# Designing a minibinder for a DNA polymerase beta domain protein

The target was a DNA polymerase, beta domain protein region from Spirochaeta thermophila.

Target sequence: MLKEGSKKKQHKGGELVPMKNEKMNRQELISLLRTLKPVLEDRYRIRSIALFGSFARDEQSQSSDIDLLVEFEEEADLFDLVGASQYLERHLHRPVDLVSSRALRENLQESVRKDVVFV

Starting binder: MSLREFLAEAFAENLPNREGAAEPIYYRMLEFLRENGSELSESEYRQLMRLLEEAREDIEREEERARRAAQ

Predicted complex (target, then binder):
């Protein structure tokens, strides 16, 4: 029941600025991704985006990467994959691991299928 | 140099000549792996391996497109 190592807001008077993304949960991440999705589709040739991994299960830690399964348009190339990842990391303020649906391996497919949350 | 920093540089350098860039980028990533592989985290290593595979597939697609254009 006790919080270990947690920080309390103990500042007297004045405004506390929450740390960006330290409290981001699954629903907040999905909401952010939806606002970014038009750029991803237009600039990086992305057809669809799904969340998986710890964020999809709402089990993320402060150090968790954001795991995304992405379907690219046929003409997409390596620049689209890397560019989208960099764009997302810049806007989400934490590492993003983009996995292309065309490169998804068999052992990952079962785990991803159970956790997937479409954006 | 981190994987993220390396990728930002390598891809920016090749962006103007994006068509056909998969092969030079592939070899740049192999060189980075050779020089920095022992210092990569497990997550970074896995990401780099996936990118190497994606680059190889892009090389194959570029070669296929070139063959069709020559018809």
């Amino acid at each position: 029941m006790l919080k270990e190592g947690s920080k309390k807001k103990q500042h007297k008077g004045g405004e506390l600025v929450p740390m960006k993304n330290e409290k981001m949960n699954r629903q907040e991440l999905i909401s952010l991704l939806r606002t970014l999705k038009p750029v991803l589709e237009d600039r990086y040739r992305i057809r669809s985006i799904a969340l998986f991994g710890s964020f999809a299960r709402d089990e993320q830690s402060q150090s968790s990467d954001i795991d995304l399964l992405v379907e690219f348009e046929e003409e997409a190339d390596l620049f689209d994959l890397v560019g989208a990842s960099q764009y997302l990391e810049r806007h989400l303020h934490r590492p993003v691991d983009l996995v292309s649906s065309r490169a998804l391996r068999e052992n990952l497919q079962e785990s991803v299928r159970k956790d997937v949350v479409f954006v | 140099m981190s994987l993220r920093e390396f990728l930002a540089e390598a891809f920016a350098e090749n962006l103007p000549n994006r068509e056909g860039a998969a092969e030079p980028i592939y070899y740049r990533m192999l060189e980075f792996l050779r020089e920095n592989g022992s210092e990569l985290s497990e997550s970074e290593y896995r990401q780099l391996m996936r990118l190497l595979e994606e680059a190889r597939e892009d090389i194959e697609r570029e070669e296929e497109r070139a063959r069709r254009a020559a018809q």

Every structure and binding effect described here was computed, and none was measured.

## Helix 3 at target D97

We began with R50Y, at a binder arginine that formed a salt bridge with target D97 and lay against V99. The variant underperformed in silico. Tyrosine only grazed V99 and, being uncharged, could not replace the salt bridge.

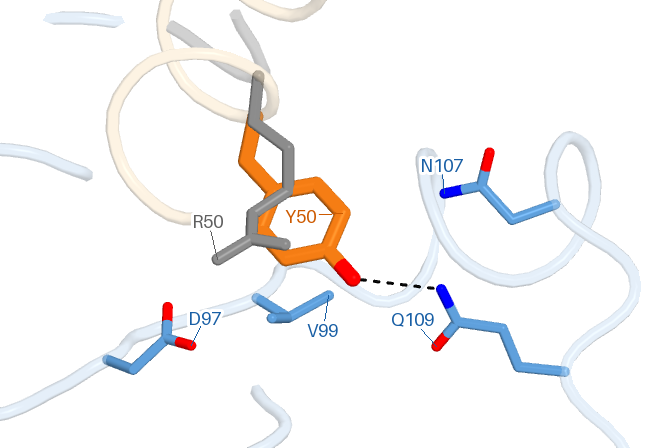
R50Y near target D97 and V99, with the old side chain gray, the new one orange and target residues blue. In every panel, a dashed line is a polar contact in that particular model; the discussion ignores those that don't recur across predictions.

Trial 2, R50A, cut the same arginine back to a methyl group. The modelled interaction got much weaker. Alanine made no lasting target contact, suggesting that both charge and reach mattered here.

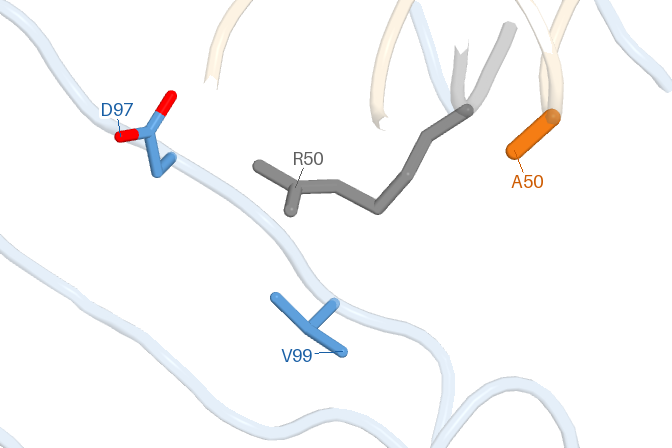
R50A with target D97 and V99.

## The patch around target F79

Trial 3 combined R18L, A21F and L51F. Binder R18 had bridged to target D77 and D80, rested on F79 and sat near the like-charged R45. A21 also touched F79, while L51 brushed L78, L81 and V82.

Predicted binding stayed about level, so the starting design remained the current lead. L18 still packed against F79, F21 hardly reached it, and F51 settled against L81 and V82. Elsewhere, binder E54 and A55 met target L78, I25 left F79, and D58 neared the like-charged D77. Gains and losses may have cancelled.

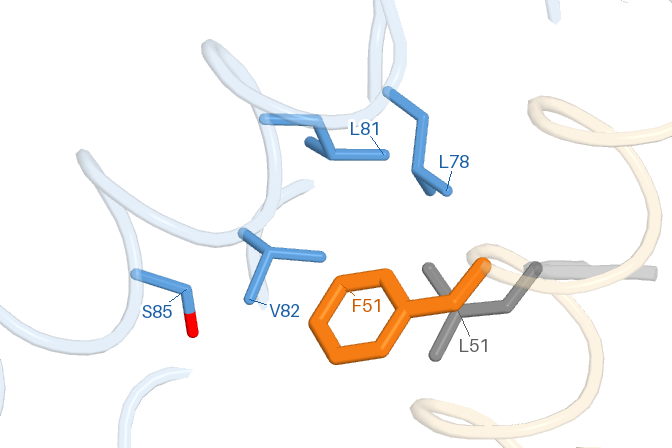
L51F with target L78, L81, V82 and S85.

Next came L15E, at a loop leucine lying on target F79. This mutation was predicted to strengthen binding, and the variant became the current lead. Glutamate had no stable target contact in this model, so the contacts did not explain the gain.

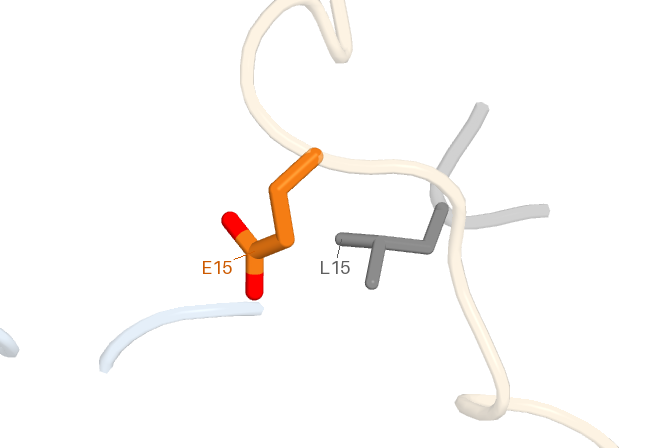
L15E, with the old binder laid onto the new pose and no target residue close enough to draw.

## Along helices 3 and 2

In trial 5, R61F replaced a binder arginine close to another positive charge, target R102. By the model, the variant was less likely to bind. Phenylalanine removed the apparent repulsion but found no steady partner. Perhaps arginine better suited the helix surface, though the contacts left the cause unclear.

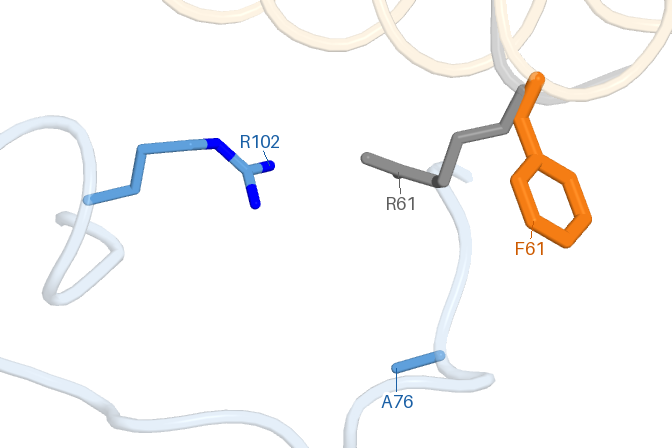
R61F with target A76 and R102.

E54I changed a glutamate that leaned on target L81. It was expected to hurt binding. Isoleucine packed against L78 instead, and one possible reason for the loss was the removal of a negative charge near target R102.

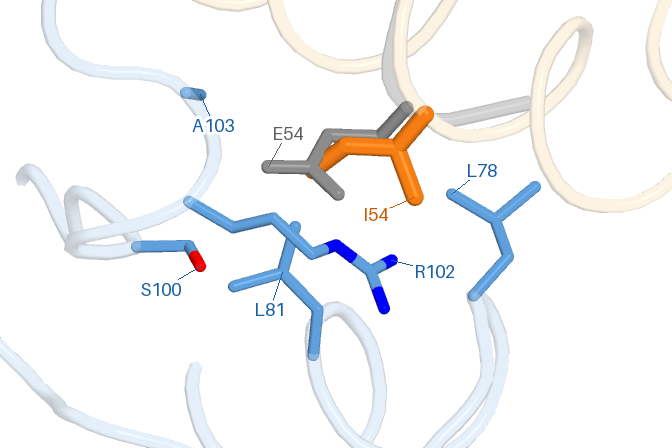
E54I with target L78, L81 and R102.

On helix 2, A21L enlarged the alanine touching target F79. The prediction hardly moved, and alanine stayed. Leucine met the same ring, so its extra bulk apparently added little.

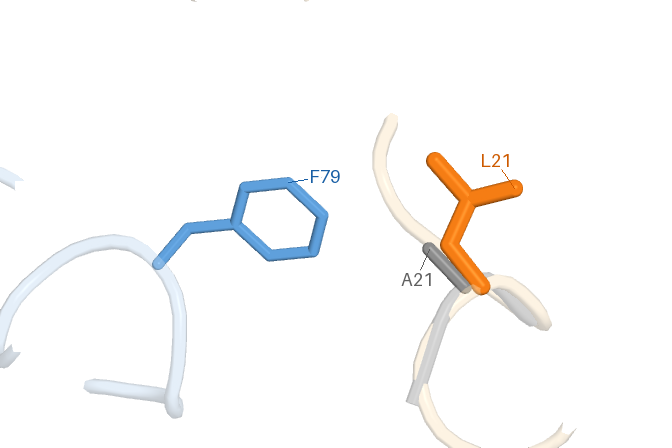
A21L with target F79.

Trial 8 revisited R50Y, now alongside E15, again replacing the arginine that engaged target D97 and V99. It underperformed the current lead in silico. This time tyrosine lay against V99 and A103, and binder E54 gained a hydrogen bond to target S100. Even that packing seemed unable to make up for the salt bridge.

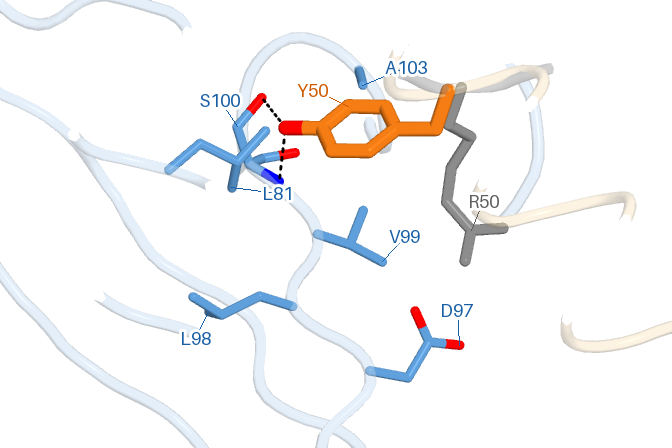
R50Y with target D97, V99, S100 and A103.

## The loop at target D77 and D80

R18Q altered the binder arginine that paired with target D77 and D80 while resting on F79. The mutation was predicted to weaken binding. Glutamine, polar but neutral, held none of those contacts.

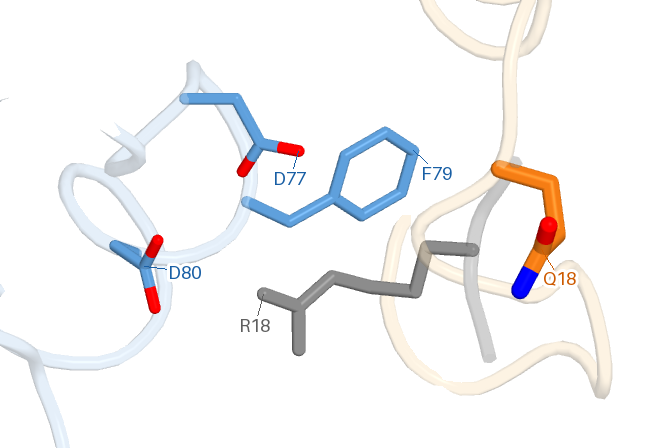
R18Q with target D77, F79 and D80.

R18K offered the same acidic patch a different positive side chain. Here too the modelled interaction weakened. Lysine barely reached D77, so charge alone appeared insufficient. Arginine's flat guanidinium group can both engage carboxylates and lie against an aromatic ring.

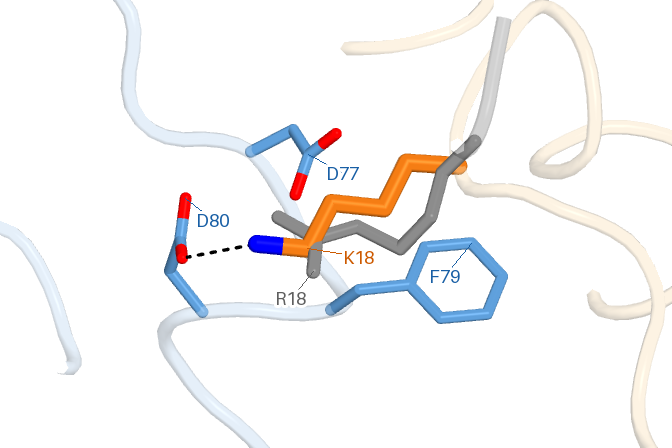
R18K with target D77, F79 and D80.

R18E then reversed the charge facing those aspartates. The model rated this variant far less likely to bind. Glutamate kept no steady contact and was probably repelled by D77 and D80. All three substitutions lost the F79 packing that leucine had retained in trial 3, which may partly explain why that combination was tolerated.

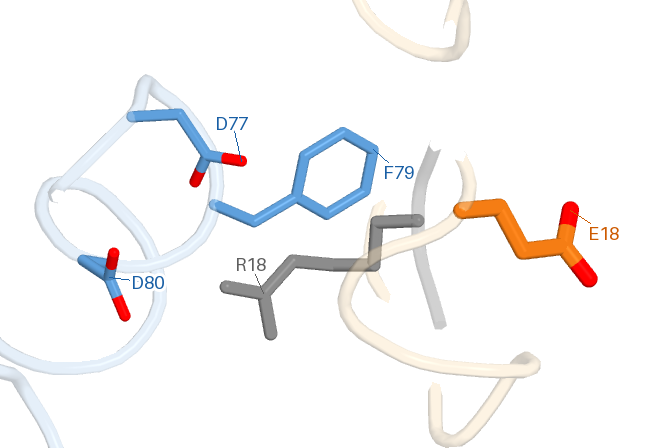
R18E with target D77, F79 and D80.

## Helix 1 at target E89

Trial 12, R4E, changed a binder arginine that formed a salt bridge with target E89 and touched P95. Predicted binding fell sharply. The glutamate had no lasting partner, although binder L51 gained packing against target V82. Turning an attraction to E89 into a repulsion was the likely cause.

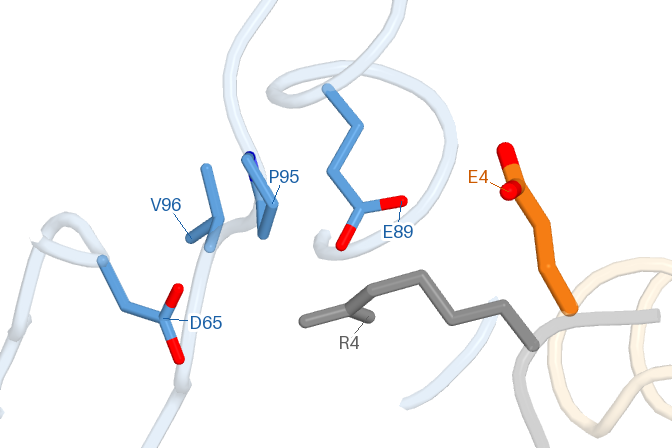
R4E with target E89 and P95.

## From target D77 to E89

A22Y placed a tyrosine on helix 2, where alanine had made no steady target contact. The variant outperformed the current lead in silico and took its place. Y22 hydrogen-bonded to target D77 and packed against D77 and F79, while binder R18 also gained packing on D77. A ring tipped with a hydroxyl seemed well matched to an aromatic residue beside an acid.

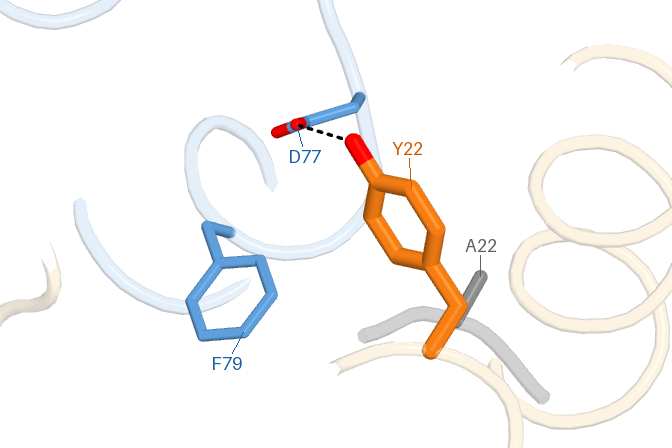
A22Y with target D77 and F79.

Trial 14 brought together N14G, S43R and L51F. By then binder N14 had no stable target contact, S43 hydrogen-bonded to target D65, and L51 lay against L78 and L81.

The modelled interaction got stronger, and all three mutations were carried forward. G14 made no steady contact, the binder's new R43 bridged to target E89 and rested on D65 and P95, and F51 packed against L81 and V82. Binder R46 also gained a salt bridge to target D97, and E54 met D77 and L78. Added charge pairing and hydrophobic packing could both have helped, but no single mutation could be credited.

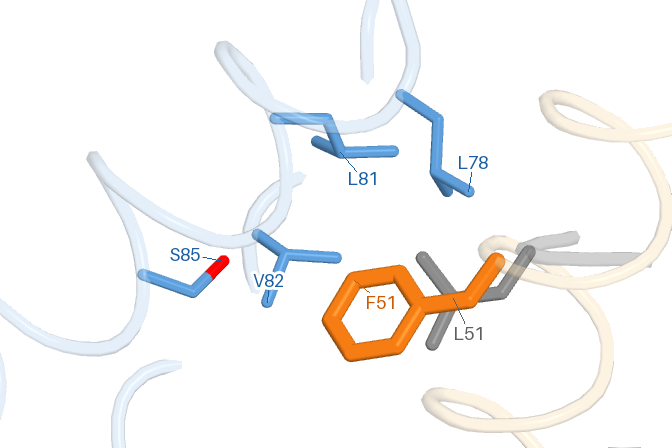
L51F with target L78, L81, V82 and S85.

## Across the binding face

Trial 15 combined F11Y, R18H and R46H. Binder F11 had nestled against target L78, F79 and V82, R18 had engaged D77, F79 and D80, and R46 had paired with D97. Together the mutations were expected to hurt binding badly. The model found no reliable arrangement for the complex, so new contacts could not be read. Shorter, mostly neutral histidines would poorly replace the arginines, though any of the mutations could have contributed.

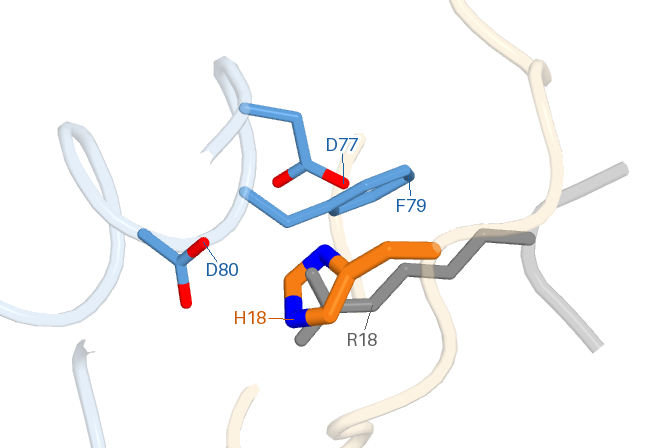
R18H with target D77, F79 and D80.

R4P, L7P and F51Q followed as a set. Binder R4 now only brushed target E89, L7 made a backbone hydrogen bond with Q86, and F51 covered L81 and V82. The variant underperformed by a wide margin in silico, and its placement on the target was uncertain. Prolines may have disrupted helix 1, and glutamine put a polar group against hydrophobic residues, but these effects could not be separated.

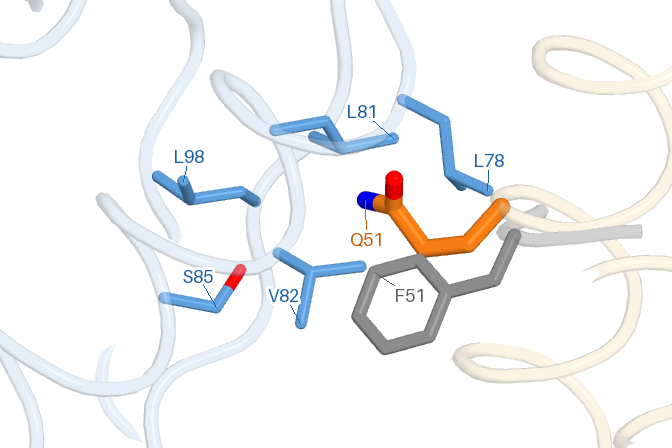
F51Q near target L81 and V82, with the variant laid onto the earlier design's pose.

R43E reversed the charge of the binder arginine that touched target D65, E89 and P95. It was predicted to weaken binding greatly. No trustworthy pose emerged, plausibly because glutamate was repelled by D65 and E89.

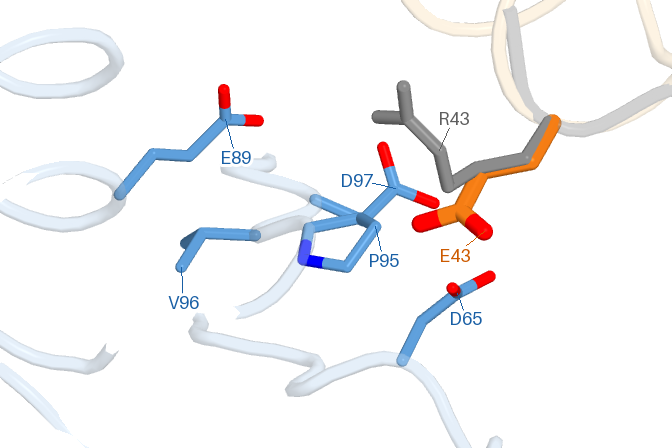
R43E near target D65, E89 and P95, with the variant laid onto the earlier design's pose.

Trial 18 tested F11Y alone, adding a hydroxyl to the ring that sat against target L78, F79 and V82. This variant was much less likely to bind, by the model. Tyrosine hydrogen-bonded to the F79 backbone and touched F79, V82, G83 and Q86, but left L78. Binder R43 also exchanged target E89 and P95 for salt bridges with D67 and D97. Accommodating the hydroxyl may have shifted the interface, and this mutation could account for much of the loss in trial 15.

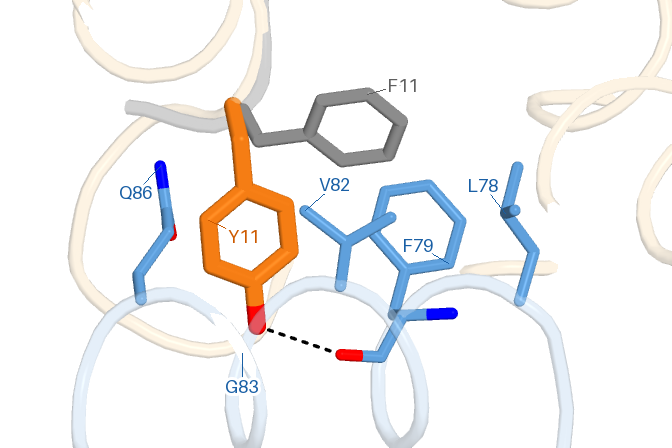
F11Y with target L78, F79, V82, G83 and Q86.

D58R replaced a binder aspartate that lay against target D77 and hydrogen-bonded to the L78 backbone. The modelled interaction became far weaker. Arginine merely grazed A76. Binder Y22, I25 and Q47 gained contacts with target L78, F79 and S85 respectively, while L7 lost Q86 and E54 lost D77. A short carboxylate can accept a hydrogen bond from a backbone NH, a role that arginine probably could not fill.

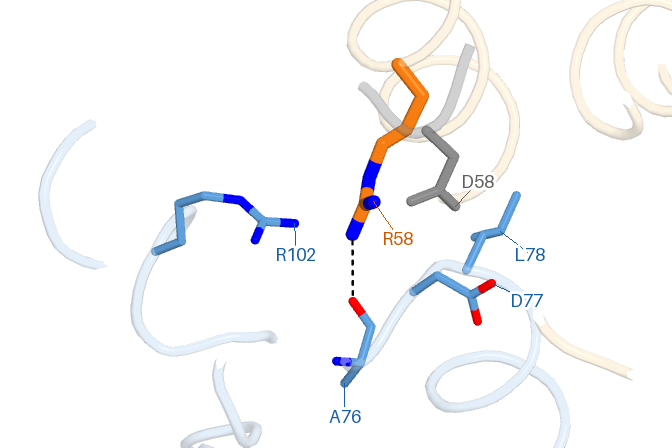
D58R with target A76, D77, L78 and R102.

## What the target wants

The best design came from trial 14 and carried N14G, L15E, A22Y, S43R and L51F. It far outperformed the starting binder in silico, with a confidently modelled interface in which E15 now touched target F79 and E54 formed a salt bridge with R102.

Final binder: MSLREFLAEAFAEGEPNREGAYEPIYYRMLEFLRENGSELSEREYRQLMRFLEEAREDIEREEERARRAAQ

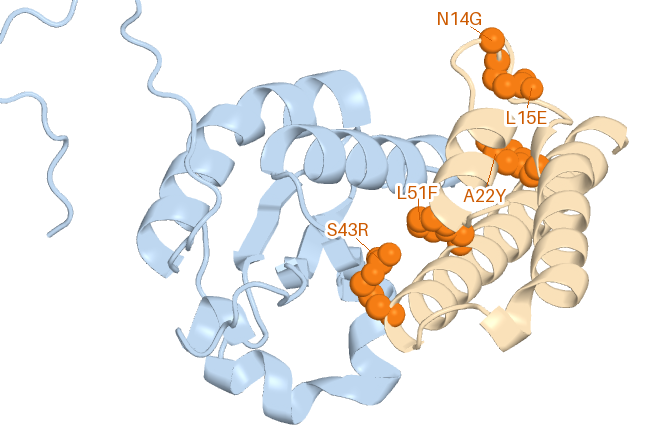
The final complex, with the target pale blue, the binder pale orange and side chains that differ from the start as orange spheres.

The predictions favored covering the target's hydrophobic patch of L78, F79, L81 and V82 with aromatic side chains. That meant phenylalanine at binder position 11 and tyrosine at 22, where a hydroxyl could reach target D77. Phenylalanine also fitted at 51, though it was never tested alone.

Around that patch, the model preferred arginines facing the target's acids: binder 18 at D77 and D80, 43 at E89, and 50 at D97, joined there by R46. It also favored keeping binder D58 at the target's L78 backbone and E54 near R102. Binder E15 and R61 were preferred for less obvious reasons.

The predictions argued against acids at binder positions 4, 18 and 43, a hydroxyl at 11, arginine at 58, and trading the salt bridge at 50 for packing alone. Extra bulk at 21 brought no predicted benefit, and prolines in helix 1 remained suspect.